Scientist: How does a small protein hold on to a sheet of exposed aromatic rings, which offers both greasy surface to cover and backbone groups to hydrogen-bond? That is the problem posed by this chitin-binding type-2 domain-containing protein from Pterygota.

The target is: MEFPLLLLTLGIPIIIYVNAQTEKNSSEPLPYPTYERIPRGLTFTCKSRGPGYFADPEAGCQVWHWCLPSGAKYSFLCPNGTLFNQRVRVCDWWFNVDCMDAPNNYNVNDDLYKNADGKPI

The starting 68-residue minibinder is: MEKEVEVEGKKYRVSTKNAPDDVPVRLIAKRLIDGLPVSTMPDEDGNYSMVMFDPKDNRIEVKIEKLN

Predicted structure:
Amino acid sequence: MEFPLLLLTLGIPIIIYVNAQTEKNSSEPLPYPTYERIPRGLTFTCKSRGPGYFADPEAGCQVWHWCLPSGAKYSFLCPNGTLFNQRVRVCDWWFNVDCMDAPNNYNVNDDLYKNADGKPI
Amino acid sequence: MEKEVEVEGKKYRVSTKNAPDDVPVRLIAKRLIDGLPVSTMPDEDGNYSMVMFDPKDNRIEVKIEKLN
């Protein structure tokens, strides 16, 4: 009985201190990023990829990249509150997007840049 | 700048701000319209808009308005 009470007592001061600091900060983090430009330090590259549209999970999927057949990269920001939905390749409401799963769906690009016979251009 | 493009018989007005001359805005707009709805959230005028960055990291504002 005393041992569980001591563990609770030792934990309480730390929890209270952290909560007090949190309460002094009046802003809460949003459930989605609000970038105004491409953040620095992203590692995405079109090198060794086929052409297509690619959500960037390092930017919370608010950034997506277009890799042209030439290898050139154009980067895009979804409007605040939306993320790039890789499965359908559109900026969608953040609550509809599973950003961590986006790389598993990059292959949706395999239908791009093909002729009428379905062969690569 | 402001250009008209046509994709599959539908006409669009593409407006850009700060697009460098070497950015092929017309080709980009055609491919975006054909392959990607701009967003599920139109702007306050009912137009779709996006912010893009070219390979030189120039920030380009793009607006797409469906004409027909």

Colleague: Every structure and outcome here is a computed prediction, with no binding measured.

Scientist: Binder K3, on the first strand, has no steady target contact, and loop residue T40 grazes target C91. Do K3I and T40G together improve predicted binding?

Colleague: Yes, an improvement is predicted, and this becomes the working design. Neither new residue makes a steady contact, so the interface does not explain the gain or show which mutation matters.

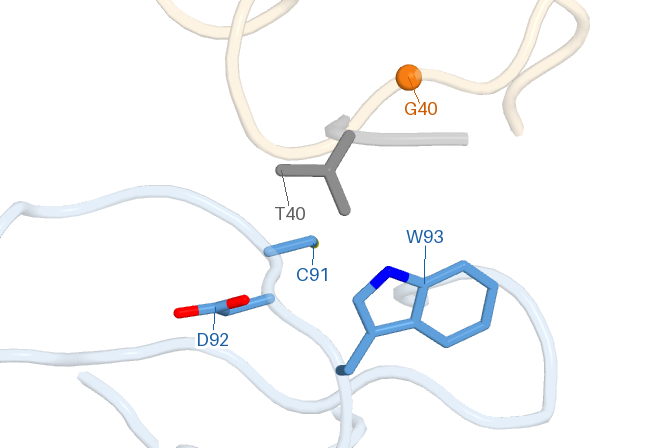
T40G near target C91, D92 and W93, with the old side chain gray, the new one orange and target residues blue. Throughout, dashed lines are the polar contacts of just the one model drawn; the discussion ignores those that don't recur across predictions.

Scientist: Imagine adding M50G, at a third-strand position with no steady target contact. How does modelled affinity compare?

Colleague: Predicted affinity is roughly unchanged, so M50 stays. Glycine makes no contact either. Binder M41 loses target W93 and binder F53 its packing against target L77, apparently at little cost.

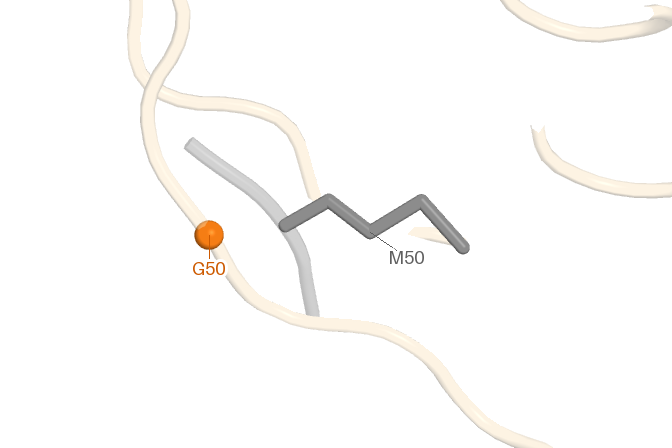
M50G, with no target residue close enough to draw.

Scientist: D54, on that same strand, rests against target Y74. Would D54M hurt the predicted grip?

Colleague: Yes, predicted binding weakens sharply. No reliable bound arrangement emerges, so there are no new contacts to read. Perhaps the short, charged aspartate supports the turn that follows.

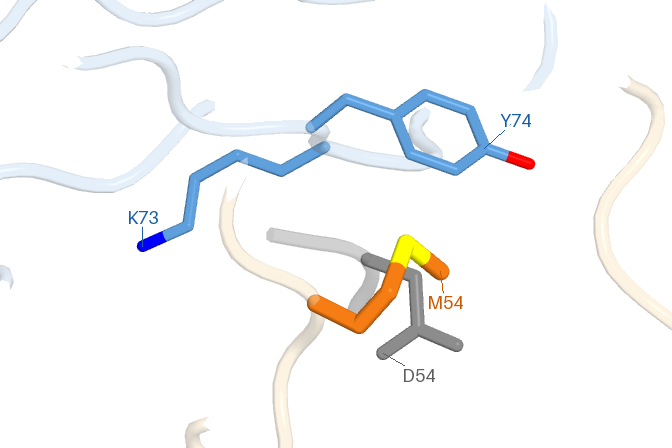
D54M beside target K73 and Y74.

Scientist: L27, in the binder's helix, lies against target W66. Is L27Y a predicted improvement?

Colleague: No, modelled binding is neither better nor worse, and leucine stays. The tyrosine meets target L68 instead, while binder M50 gains target F76. The exchange may simply balance out.

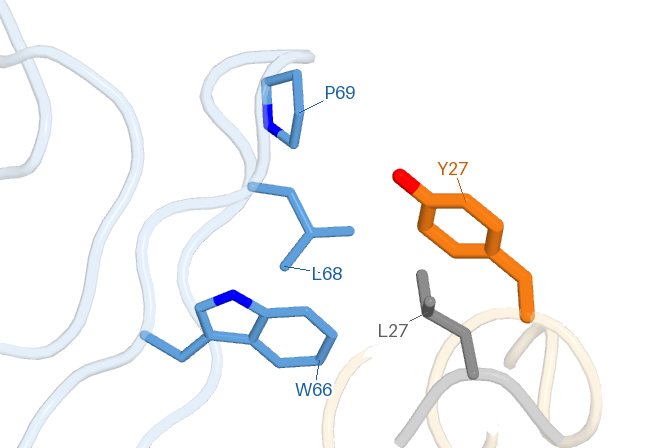
L27Y with target W66, L68 and P69.

Scientist: Suppose the only change is D54V, again replacing the aspartate against target Y74. What affinity is expected?

Colleague: Predicted affinity is far lower than the working design's, and again the binder cannot be placed reliably. Two differently shaped hydrophobic replacements fare alike, suggesting that aspartate's polarity or local geometry matters.

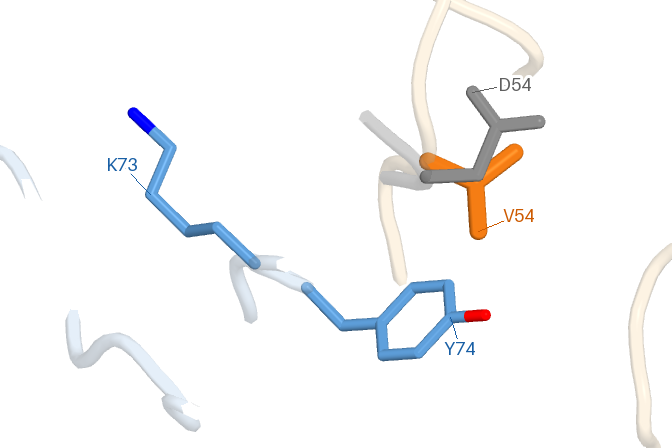
D54V beside target K73 and Y74.

Scientist: V38, in the loop after the helix, touches target V90. Would V38F loosen the modelled hold?

Colleague: No, it is predicted to strengthen it, and it joins the working design. The ring lies against target C91, D92 and W93, and binder M41 gains target P79. The larger side chain probably lets this loop cover more surface.

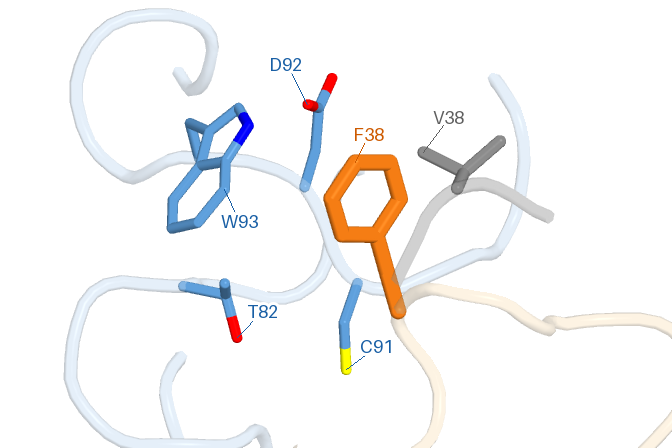
V38F near target T82, C91, D92 and W93, with the old binder laid onto the new pose.

Scientist: Helix residue I28 sits against target W66, Y74 and F76. Does I28R improve predicted binding?

Colleague: No, the prediction is a large regression, with no dependable placement of the binder. Arginine can stack on exposed rings, but burying its charge in this aromatic cluster is probably costly.

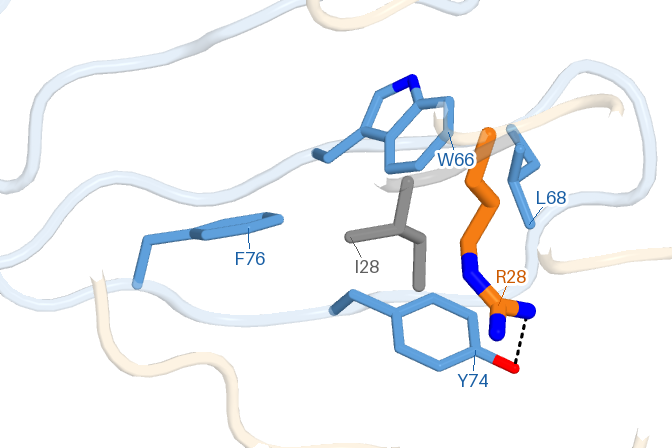
I28R among target W66, L68, Y74 and F76.

Scientist: Picture G40Y with R59H. The loop glycine skims target P79, and the fourth-strand arginine skims target E36. How does computed affinity compare?

Colleague: It is predicted to be lower. Binder Y40 covers target P79 and C91, binder H59 brushes target R37, and binder F38 loses target C91. The two loop rings may compete for space, though neither mutation is isolated.

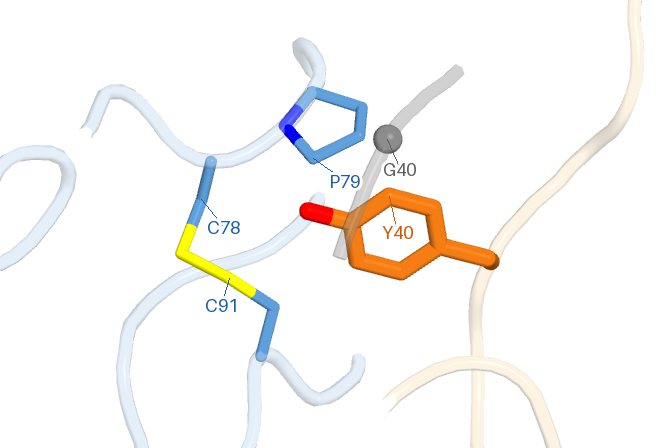
G40Y near target C78, P79 and C91, with the old binder laid onto the new pose.

Scientist: Helix residue I33 has no lasting target contact. Would I33E hurt the predicted grip?

Colleague: No, predicted binding improves, and the mutation is kept. Glutamate makes no steady contact either, but the helix engages differently. Binder L27 gains target L68 and Y74, and binder K30 gains target W66. Binder P24 and I28 leave target Y74, and I28 also leaves target W66. A charge that prefers water may favor this seating.

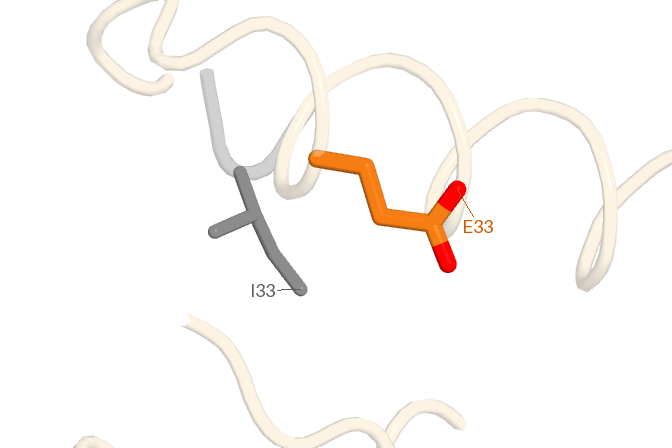
I33E, with the old binder laid onto the new pose and no target residue close enough to draw.

Scientist: V25, also in the helix, likewise lacks a steady target partner. Is V25L a modelled improvement?

Colleague: No, predicted binding is about the same, so valine stays. Leucine also remains off the interface, probably making this conservative swap unimportant.

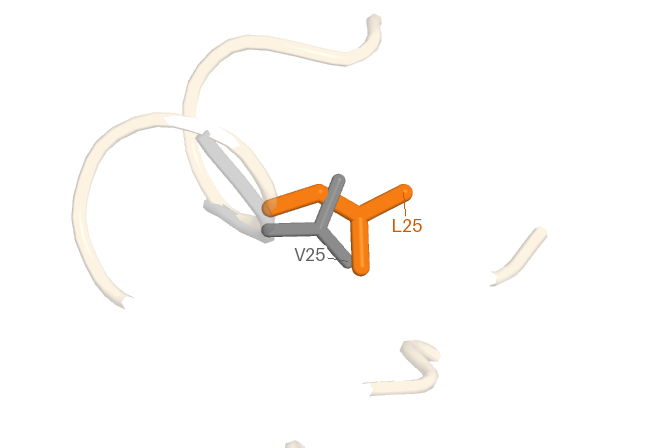
V25L, with no target residue close enough to draw.

Scientist: Binder P55 sits in a loop against target Y74. With P55L alone, how does expected affinity compare?

Colleague: Predicted affinity is much lower. Leucine only grazes target K73, and binder K30 loses target Y113, although binder D57 gains a backbone hydrogen bond to target R37. Proline likely both shapes the turn and fits the tyrosine's face.

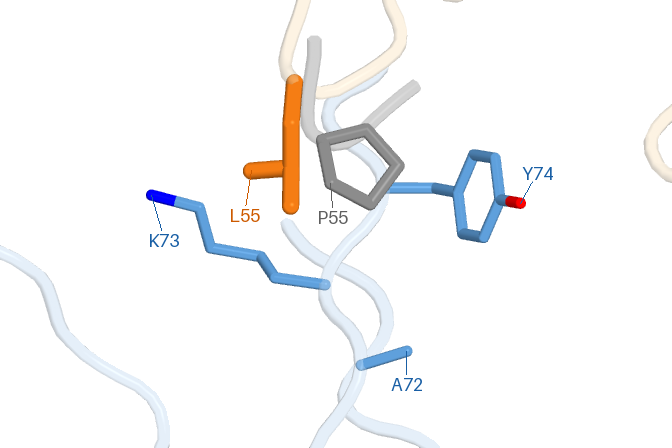
P55L beside target A72, K73 and Y74.

Scientist: Binder G40 now brushes target C91, and binder R59 brushes target E36. Would G40Y with R59N weaken the modelled grip?

Colleague: Yes, a large loss is predicted. The tyrosine contacts target W64, F76, L77, P79 and C91 and hydrogen-bonds to L77's backbone, while the asparagine has no steady partner. Binder R31 and L36 gain contacts, but binder V23 loses target Y74, and binder K30 loses target W66 and Y113. The ring may wedge in at the helix's expense, though R59N could contribute.

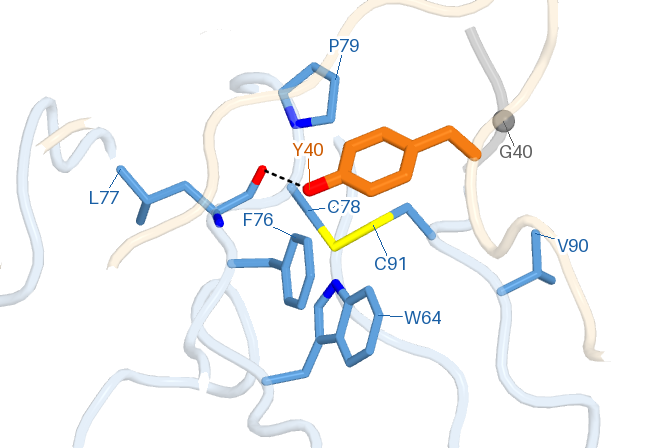
G40Y among target W64, F76, L77, P79 and C91.

Scientist: Loop residue L36 touches target Y53. Binder F53 lies against target R37 and I38 and pairs its backbone with target S75. Do L36V and F53G improve predicted binding?

Colleague: No, they bring a severe predicted regression, with no trustworthy bound arrangement. Both remove hydrophobic surface, and glycine may loosen the pairing strand, but their effects cannot be separated.

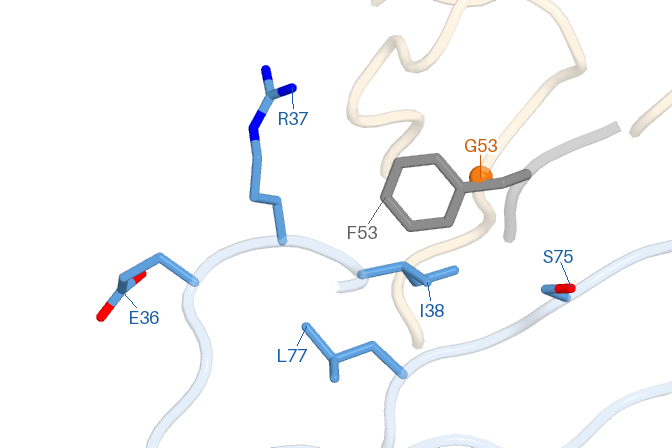
F53G with target E36, R37, I38, S75 and L77.

Scientist: Binder L27 now spans target W66, L68 and Y74. Imagine L27V: where does modelled affinity stand?

Colleague: It is predicted to fall far below the working design's. Valine keeps target W66 and L68 but misses Y74. Reach probably matters, which fits the earlier tolerance of the longer tyrosine, and valine also suits helices less well.

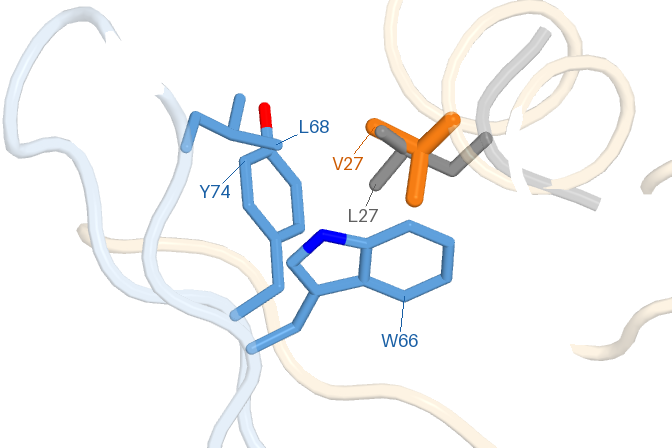
L27V with target W66, L68 and Y74.

Scientist: Loop residue P37 rests on target V90. Would P37R hurt the predicted hold?

Colleague: Yes, modelled binding weakens. Arginine only skims target R89 and V90. Binder R59 gains a hydrogen bond to target E36's backbone, but binder V23 and K30 lose aromatic partners. Proline's rigidity may help position both loop and helix.

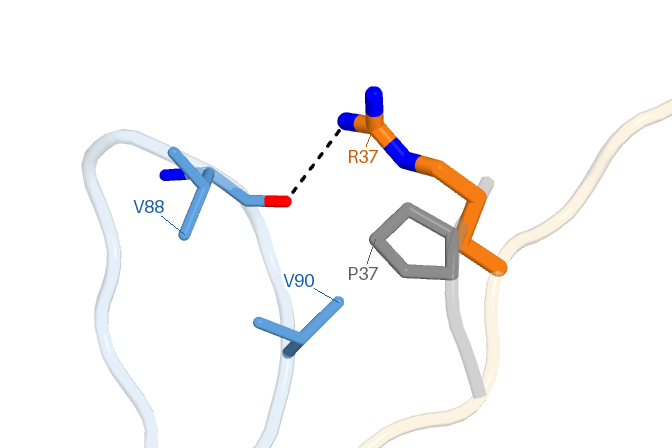
P37R near target V88 and V90.

Scientist: Helix residue R31 contacts target Y53 and W66 and hydrogen-bonds to target R89's backbone. Binder D57 forms a salt bridge with target R37, and binder R59 grazes target E36. Do R31E, D57E and R59M together improve predicted binding?

Colleague: No, a large regression is predicted, and the binder shifts, rearranging its helix contacts. Binder E31 touches and hydrogen-bonds to target Y53, binder E57 has a backbone hydrogen bond to target R37 in place of the salt bridge, and the methionine brushes target E36 and R37. Losing the original polar anchors may be responsible, but no single mutation can be blamed.

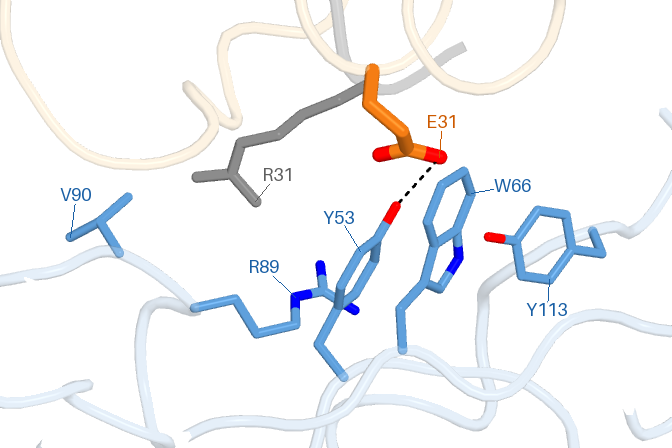
R31E among target Y53, W66, R89, V90 and Y113.

Scientist: In the binder's loop, L36 touches target Y53, F38 now only skims target V90, and M41 meets target W93. With L36F, F38V and M41P, how does expected affinity compare?

Colleague: Predicted affinity is higher, and all three enter the working design. Binder F36 spans target Y53, R89 and V90, binder P41 meets target P79 and W93, and binder R31 gains target W64. The restored valine has no steady contact. The loop's ring may be better placed at 36, though the credit belongs to the set.

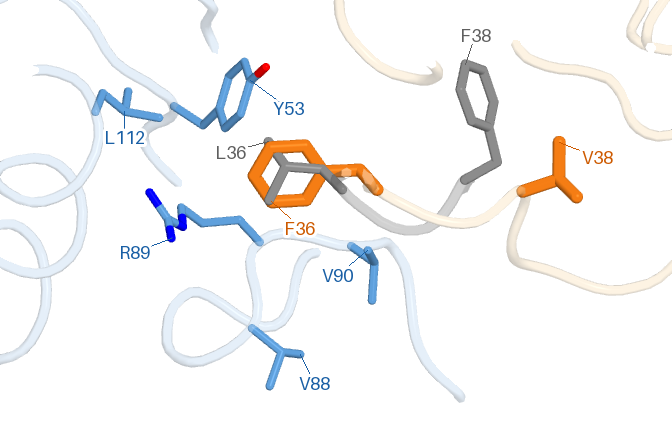
L36F and F38V with target Y53, V88, R89, V90 and L112.

Scientist: Binder L27 contacts target W66, L68 and Y74, while binder F36 covers target Y53, R89 and V90. Would L27F with F36Y hurt the modelled grip?

Colleague: Yes, weaker binding is predicted. The tyrosine keeps those partners and adds a hydrogen bond to target R89. Binder F27 moves to target Y53, W64, W66 and F76, and target W66 gains binder V23 but loses binder R31. The bulkier helix residue may disturb the fit, although neither mutation is tested alone.

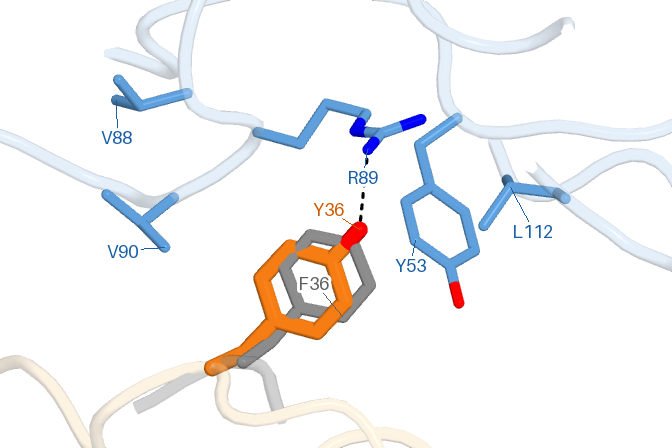
F36Y with target Y53, V88, R89, V90 and L112.

Scientist: Binder F36 covers that same patch, and third-strand M52 lies on target Y74 and F76. Is F36V with M52I a predicted improvement?

Colleague: No, modelled binding is far worse. Isoleucine keeps both aromatic partners, but valine reaches only target V90, and binder P41 loses target W93. Reduced loop coverage is a plausible cause, without ruling out M52I.

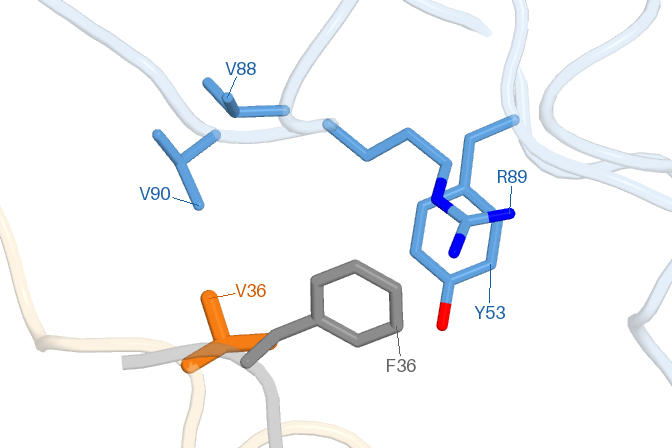
F36V near target Y53, V88, R89 and V90.

Scientist: Which design is best overall?

Colleague: The one carrying K3I, I33E, L36F, T40G and M41P. It is predicted to bind far better than the start, with a confidently modelled interface.

Its sequence is: MEIEVEVEGKKYRVSTKNAPDDVPVRLIAKRLEDGFPVSGPPDEDGNYSMVMFDPKDNRIEVKIEKLN

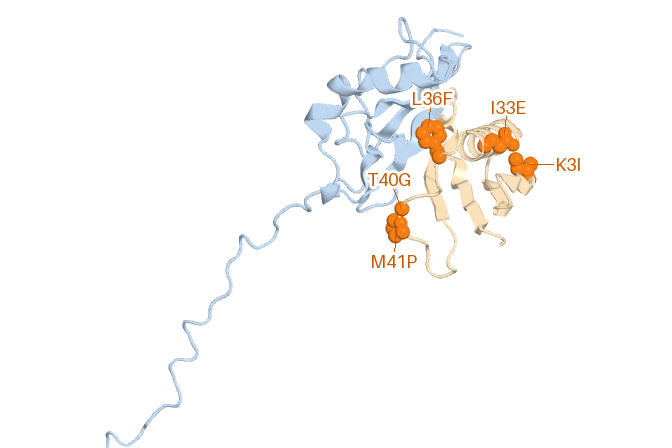
The final complex, with the target pale blue, the binder pale orange and side chains that differ from the start as orange spheres.

Scientist: So what does this target want from a binder?

Colleague: The predictions favor a paired strand flanked by fitted hydrophobic surfaces. Binder V51 and F53 pair backbones with target L77 and S75, while binder M50, M52, D54 and P55 cover the patch formed by target Y74 and F76. In the helix, leucine at 27 spans target W66, L68 and Y74, and arginine at 31 combines aromatic packing with a hydrogen bond to target R89's backbone. Binder D57 supplies a salt bridge to target R37, and glutamate is favored at binder 33, off the interface.

In the binder's loop, they favor phenylalanine at 36, prolines at 37 and 41, and glycine at 40, though only P37 is tested alone. They argue against hydrophobic replacements for binder D54, arginine at 28, replacing the prolines at 37 or 55, and shortening 27 to valine. Combinations with valine at 36 or tyrosine at 40 also fare poorly, even when that tyrosine adds contacts.